Biochemist: The target is a FAS1-like dehydratase domain-containing protein from Chloroflexota: MAEDSVITEEMRSMIDVESDETVYEIEKEPIRRWADAIGDPNPLYRNEEYAKKKRYRSIIGPPAFVDQYSFPVKLGQRQARIISPFTRKLNGGDEYEFFIPVQAGDTVTSTTKLVELLEREGRLGKMLIQIYETTYKNQNGEAVVKSRNTDISY

The starting minibinder is: MDFFKFIIEIYDDDDDDEPVETIEASAKSLKELFKNLSKAISALRKIRKKNVNHYRVRIFYLF

In silico complex, binder last:
Amino acid sequence: MAEDSVITEEMRSMIDVESDETVYEIEKEPIRRWADAIGDPNPLYRNEEYAKKKRYRSIIGPPAFVDQYSFPVKLGQRQARIISPFTRKLNGGDEYEFFIPVQAGDTVTSTTKLVELLEREGRLGKMLIQIYETTYKNQNGEAVVKSRNTDISY
Amino acid sequence: MDFFKFIIEIYDDDDDDEPVETIEASAKSLKELFKNLSKAISALRKIRKKNVNHYRVRIFYLF
Repeated sequence: MAEDSVITEEMRSMIDVESDETVYEIEKEPIRRWADAIGDPNPLYRNEEYAKKKRYRSIIGPPAFVDQYSFPVKLGQRQARIISPFTRKLNGGDEYEFFIPVQAGDTVTSTTKLVELLEREGRLGKMLIQIYETTYKNQNGEAVVKSRNTDISY
Repeated sequence: MDFFKFIIEIYDDDDDDEPVETIEASAKSLKELFKNLSKAISALRKIRKKNVNHYRVRIFYLF
């Protein structure tokens, strides 16, 4: 019966509702510090003349550089306005599409929205699956990164 | 145990079924996961001998 579903009309109304924007000014030193912290010596992340030889405007951020600022939120269950009726949680994975490297001098904005709600039956019973998408755009309105996180509760 | 295990799959942009690189590792922090991702993309740059701008990544967590 339809009454057995854990997905309510209120939950469905949250699909495709974008969050407020977060703005990042992309600077050289934060890029260099992040590259140092992860131990990646690639000169694209620290040497501006090298990066310009590779036809970038400046040094570029390592993969997922801009997404790092949202990690505590993702780990702390931010990005979701849906309160799951289930208490147990799993990280269902992350997906990224990288279109254009983030470069020093960029202004990047991000928004997050719930893009999918799924109810599945597993061996342990019903699961609620929430898929959130974060879009990072540069100052020209071009998407530079899209990320998706899948939250599973059961 | 303080480690989580993960698999990183890297794809050329729209190839849905065959990753060009797969990494399985353990880490105590997400920074170590991103270290592995960054190293994989650097290796891909060397193989292609050109810029790597557009690509997709999937990350699976194994606890």

Structural biologist: All structures here, and all judgments of whether binding rises, falls or holds, are computed rather than measured.

Biochemist: With Lys35Leu + Asn53Ser, would the binder hold the target more firmly?

Structural biologist: No, about as firmly, by prediction. Helix position 35 trades the target's Ile38 for Asp40, and loop position 53 gives up the target's Tyr56 and Pro101. New helix contacts may compensate. The starting design remains the baseline.

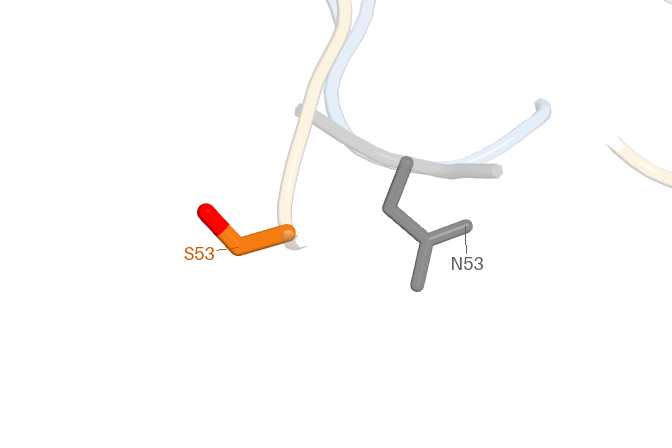
Asn53Ser, superimposed with no target residue near enough to draw; close-ups show old side chains gray, new ones orange and target residues blue. Only one of the repeated predictions is pictured each time, with dashes for its possible hydrogen bonds; only those that persist from model to model count as bonds in the text.

Biochemist: How does Lys35Val + Ile59Tyr change binding?

Structural biologist: It sharply erodes predicted binding. Val35 still touches the target's Ile38, and Tyr59 keeps the strand's backbone pairing with the target's Asp94. However, binder Arg58 loses its salt bridge to the target's Glu95, so the bulky ring may disturb its neighbors.

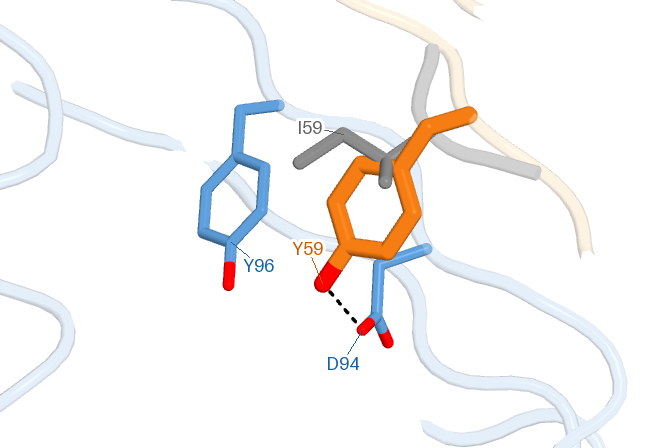
Ile59Tyr beside the target's Asp94 and Tyr96.

Biochemist: Does Lys31Met + Asn51Tyr + His54Tyr + Ile59Asn strengthen binding?

Structural biologist: No, modelled binding gets much weaker. Polar Asn59 loses isoleucine's hold on the target's Asp94 and Tyr96. The loop tyrosines also forfeit hydrogen bonds to the target's Lys54 and Glu97, so several losses may add up.

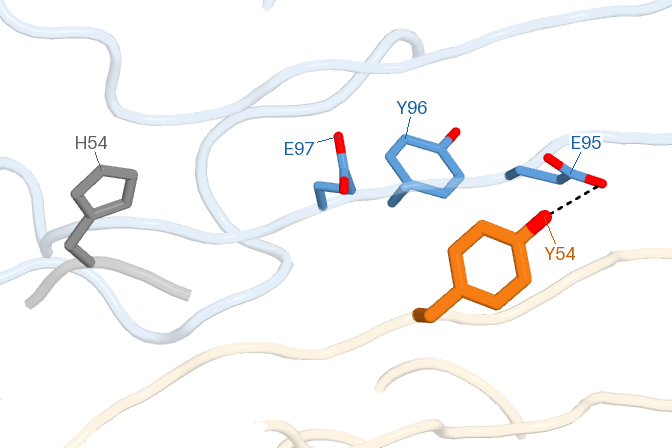
His54Tyr, superimposed near the target's Glu95, Tyr96 and Glu97.

Biochemist: Does the Phe34Leu + Arg45Met + Asn53Ser + Ile59Val mutant lose affinity?

Structural biologist: Yes, a large loss is predicted. In the helix, Leu34 reaches the target's Asp67 and Gln68, while Met45 exchanges the target's Leu44 and Tyr45 for Pro63. Binder Ser38 lets go of the target's Asp40, and the shorter Val59 covers less of the target's strand. No single cause stands out.

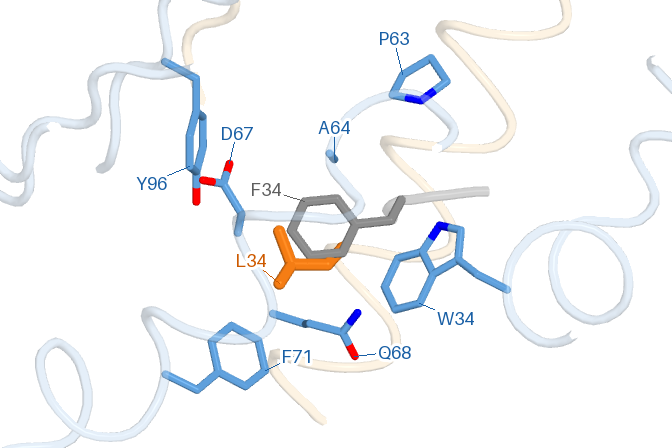
Phe34Leu among the target's Trp34, Asp67, Gln68 and Phe71.

Biochemist: What happens with Arg45Val + Tyr55Leu + Ile59Tyr + Tyr61Asn?

Structural biologist: Binding probably deteriorates severely, and no reliable complex emerges. The replacements at 55, 59 and 61 all alter the binder strand that pairs with the target, which may be too much for it.

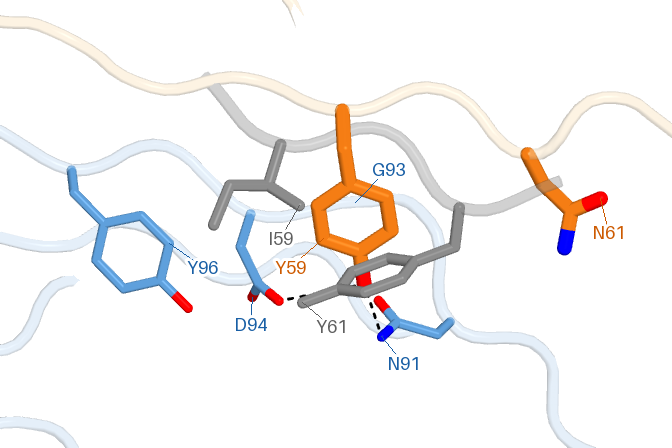
Ile59Tyr and Tyr61Asn near the target's Asn91, Asp94 and Tyr96.

Biochemist: Would Arg45Ala + His54Arg + Ile59Gly + Tyr61Leu give a firmer hold?

Structural biologist: No, a far looser one is expected, despite Arg54 forming a salt bridge with the target's Glu97. Gly59 keeps only backbone pairing, Leu61 lacks tyrosine's hydrogen bond to the target's Asp94, and Ala45 loses contact. The smaller side chains plausibly leave too much surface uncovered.

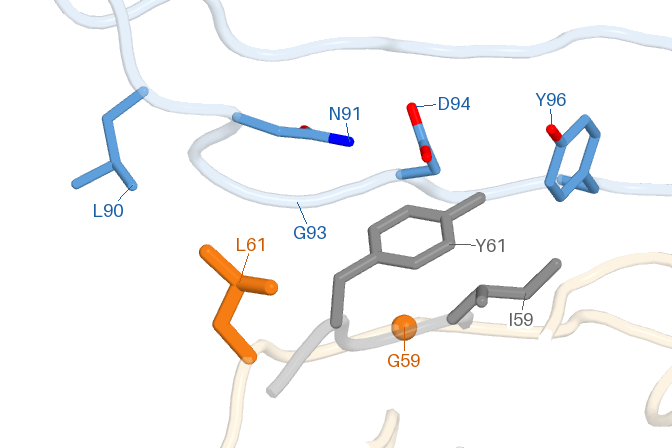
Tyr61Leu and Ile59Gly near the target's Asn91, Asp94 and Tyr96.

Biochemist: Briefly, what does Ser38Asp + Ser42Leu + Asn51Asp + Tyr61His do?

Structural biologist: It greatly reduces predicted binding. Binder Ser38 hydrogen-bonds to the target's Asp40, whereas aspartate puts a like charge there, probably causing repulsion. Leu42 cannot keep serine's hydrogen bond to the target's Asn42, and His61 only grazes the target.

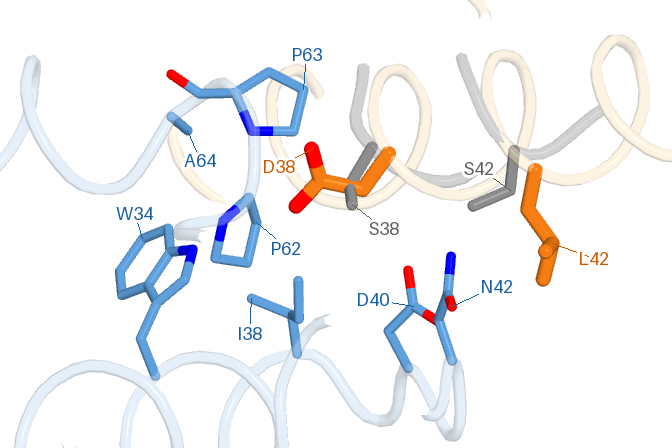
Ser38Asp and Ser42Leu near the target's Ile38, Asp40 and Asn42.

Biochemist: Is binding stronger with Tyr55Met + Val57Leu?

Structural biologist: No, it is computed to be much weaker. Both strand positions keep their backbone bonds and packing along the target's Tyr96 and Phe98, so local contacts don't explain it. Some helix contacts disappear, including binder Phe34's with the target's Phe71.

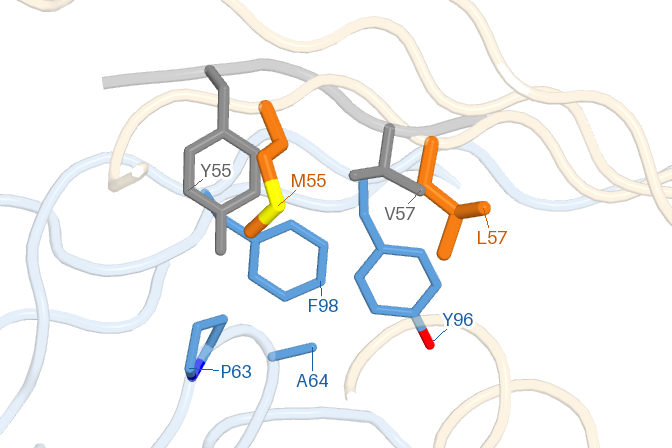
Val57Leu and Tyr55Met beside the target's Tyr96 and Phe98.

Biochemist: Does Lys35Glu + Asn53Val + Arg58His + Ile59Tyr cost affinity?

Structural biologist: Yes, heavily, in the prediction, and the binder's placement is uncertain. Histidine is shorter than arginine and mostly neutral, so it is a poor substitute opposite the target's Glu95, though the other replacements may matter too.

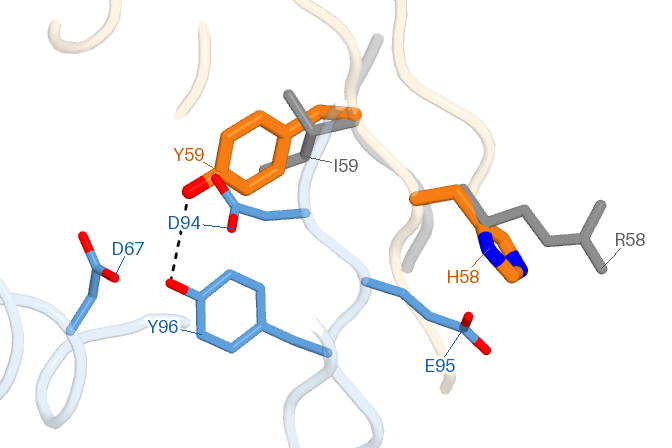
Ile59Tyr and Arg58His near the target's Asp94, Glu95 and Tyr96.

Biochemist: What becomes of binding with Asp12Pro + Lys31Arg + Ser42Ala + Arg45Lys?

Structural biologist: It probably deteriorates a great deal. None of the new residues makes lasting contact, and the helix loses hydrogen bonds to the target's Asn42 and Tyr45. Pro12 might also distort the binder's first strand.

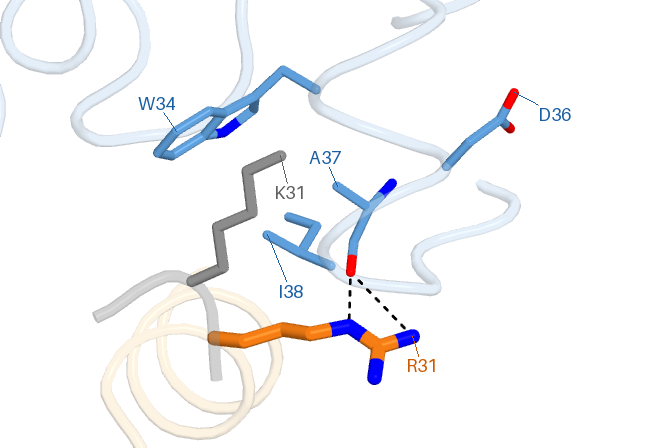
Lys31Arg near the target's Trp34, Ala37 and Ile38.

Biochemist: Would the binder grip harder with Ser38Arg + Asn51Trp + Val57Trp + Ile59His?

Structural biologist: No, the expected grip is far weaker, with no dependable bound arrangement. Every replacement adds bulk at a contact position, and tryptophan may not fit where valine nestles against the target's Tyr96 and Phe98.

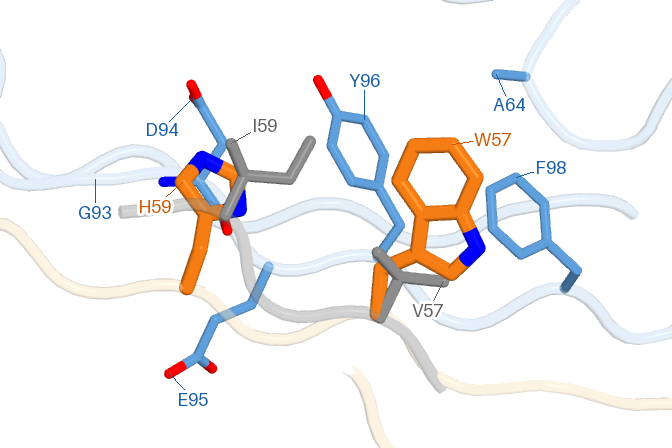
Val57Trp and Ile59His near the target's Asp94, Tyr96 and Phe98.

Biochemist: How does Phe34Leu + Asn53Ser affect binding?

Structural biologist: It erodes modelled binding substantially. Leu34 keeps the target's Trp34 and gains Asp67, but gives up Ala64 and Phe71. Ser53 was tolerated alongside Leu35, so leucine at 34 may fit poorly in this setting, although it isn't tested alone.

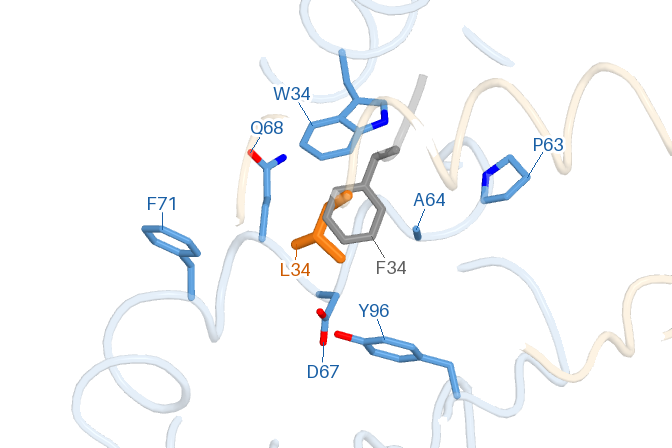
Phe34Leu near the target's Trp34, Ala64, Asp67 and Phe71.

Biochemist: Does Lys31Leu + Leu37Val + Tyr55Ile + Val57Phe tighten binding?

Structural biologist: No, predicted binding falls steeply, and the complex is poorly defined. The shorter Val37 may not reach the target's Pro63, while Phe57 could crowd the target's aromatic Tyr96 and Phe98.

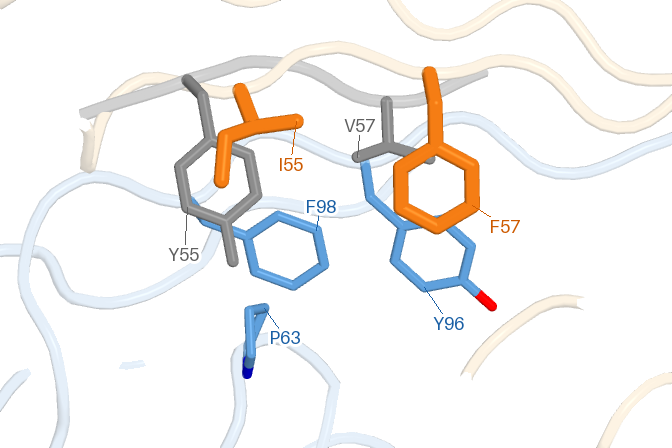
Val57Phe and Tyr55Ile near the target's Pro63, Tyr96 and Phe98.

Biochemist: Is affinity lost with Lys35Leu + Tyr55His + Arg56Pro + Val57Tyr?

Structural biologist: Yes, much of it, by prediction, with no trustworthy placement. Proline tends to break strands, and here it lies between the residues that pair with the target's Phe98 and Tyr96. The baseline is still the starting design.

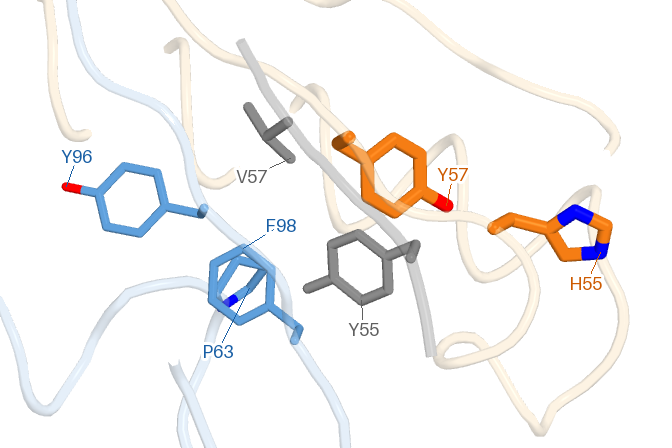
Val57Tyr and Tyr55His, laid onto the baseline's pose near the target's Tyr96 and Phe98.

Biochemist: What happens when the binder carries Asp13Lys + Phe34Leu + Arg45Met + Phe63Tyr?

Structural biologist: Binding probably improves, and this mutant becomes the baseline. The binder settles differently, and two previously idle loop positions engage. Lys13 forms a salt bridge with the target's Glu97 and a hydrogen bond to its Phe98 backbone. Tyr63 rests against the target's Leu90 and bonds to its Asn91 backbone.

In the helix, Leu34 meets the target's Trp34, Asp67, Gln68 and Tyr96, and Met45 covers its Pro63. Both appeared together in a much poorer mutant, so their value seems to depend on context. The new loop anchors may make the difference, but no replacement is isolated.

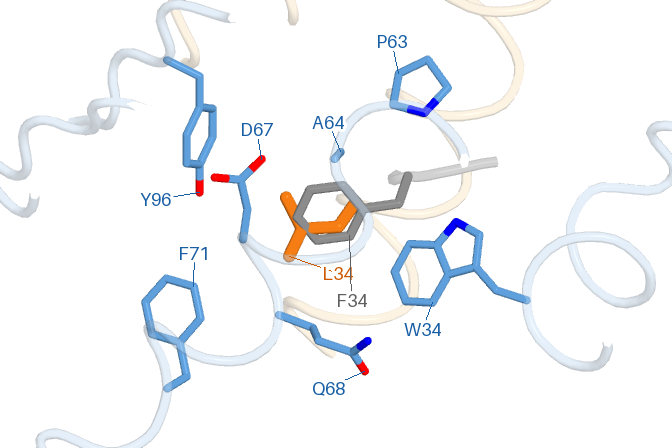
Phe34Leu among the target's Trp34, Asp67, Gln68 and Tyr96.

Biochemist: Would adding Ile41Val + Ile47Lys make the hold firmer?

Structural biologist: Yes, firmer in the prediction, and both are carried into the baseline. Val41 keeps the target's Pro63 but drops Phe98, and position 47 makes no lasting contact before or after. The contacts don't explain the gain, though lysine may suit an exposed helix position better.

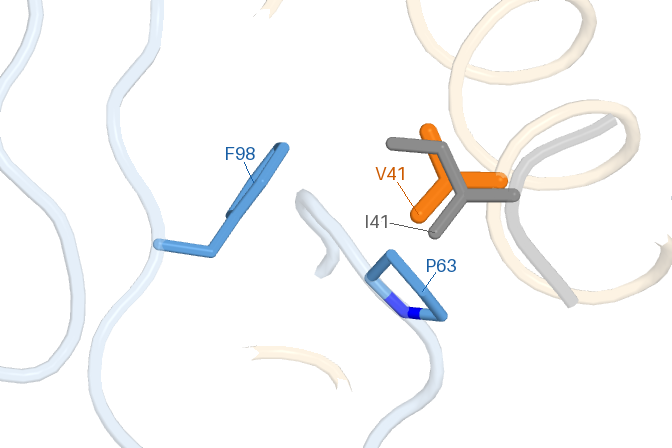
Ile41Val beside the target's Pro63 and Phe98.

Biochemist: What does Leu30Thr + Leu37Met + Ser38Met + Val41Lys do to binding?

Structural biologist: It severely erodes expected binding, leaving no credible pose, so the baseline stands. Methionine cannot reproduce Ser38's hydrogen bonds to the target's Trp34 and Pro63 backbone, and Lys41 puts a charge into a nonpolar contact.

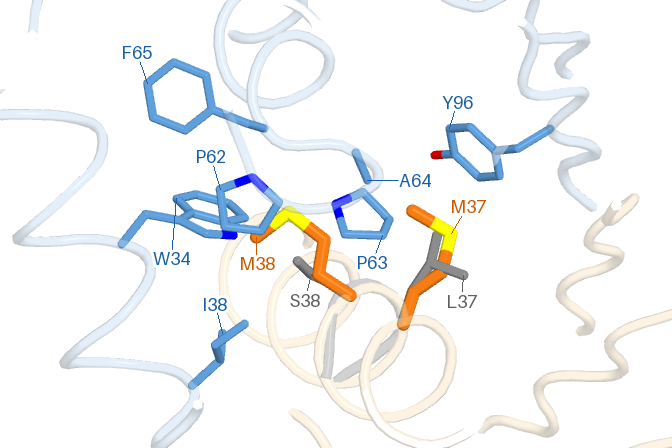
Ser38Met and Leu37Met, laid onto the baseline's pose near the target's Trp34, Pro63 and Tyr96.

Biochemist: Does Lys13Arg + Lys31Glu + Lys35Thr + Leu37Phe strengthen binding?

Structural biologist: No, computed binding gets far weaker. Arg13 stays near the target's Glu97 but loses the salt bridge. Glu31 and Thr35 both leave the target's Trp34, suggesting that the lysines' long carbon chains provide useful packing. Phe37 additionally reaches the target's Phe98, apparently without compensating.

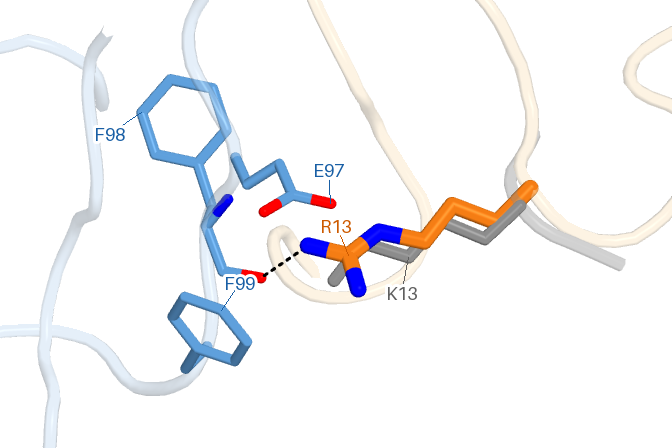
Lys13Arg near the target's Glu97, Phe98 and Phe99.

Biochemist: Does the Leu34His + Met45Ile + Asn53Phe + Tyr61Lys mutant lose affinity?

Structural biologist: Yes, the predicted loss is large. The binder moves, and the more polar His34 retains only the target's Trp34. Ile45 and Lys61 disengage, and binder Lys13 loses its anchor on the target's Glu97.

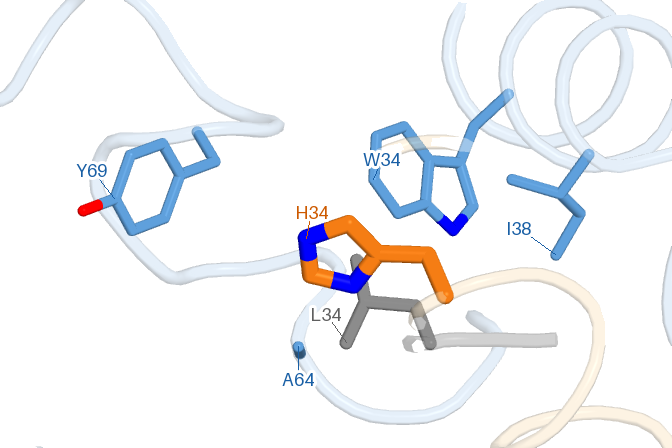
Leu34His, superimposed near the target's Trp34, Ile38, Ala64 and Tyr69.

Biochemist: Which design comes out best overall?

Structural biologist: The one with Asp13Lys + Phe34Leu + Ile41Val + Arg45Met + Ile47Lys + Phe63Tyr, which is predicted to bind far better than the start, with a confidently modelled interface: MDFFKFIIEIYDKDDDDEPVETIEASAKSLKELLKNLSKAVSALMKKRKKNVNHYRVRIFYLY

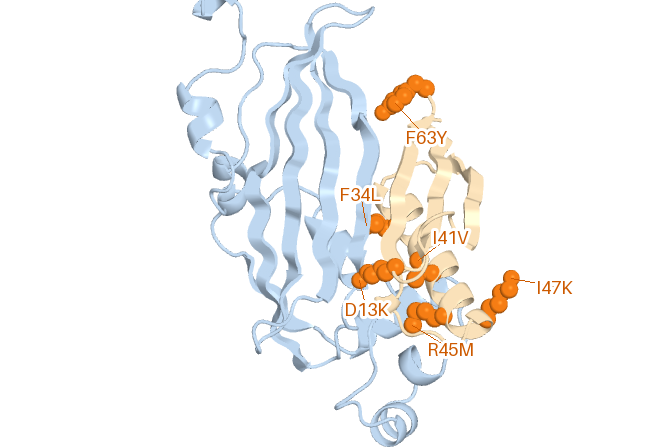
The final complex, with the target pale blue, the binder pale orange and side chains that differ from the start as orange spheres.

Biochemist: So what does this target want from a binder?

Structural biologist: The predictions favor a strand whose Tyr55, Val57 and Ile59 pair through their backbones with the target's Phe98, Tyr96 and Asp94, keeping compact, branched side chains at 57 and 59. Binder Lys13 and Arg58 supply positive charges for the target's Glu97 and Glu95, while tyrosines at 61 and 63 add packing and hydrogen bonds around its Leu90 to Asp94.

On the helix, they favor nonpolar Leu30, Leu34, Leu37, Val41 and Met45 over the target's Phe71, Trp34, Tyr96 and Pro63, long lysines at 31 and 35, and small hydrogen-bonding serines at 38 and 42. They disfavor proline or extra bulk in the paired strand, negative charge beside the target's Asp40, and polar residues in the helix's nonpolar contacts. Because every mutant combines replacements, these preferences remain inferences.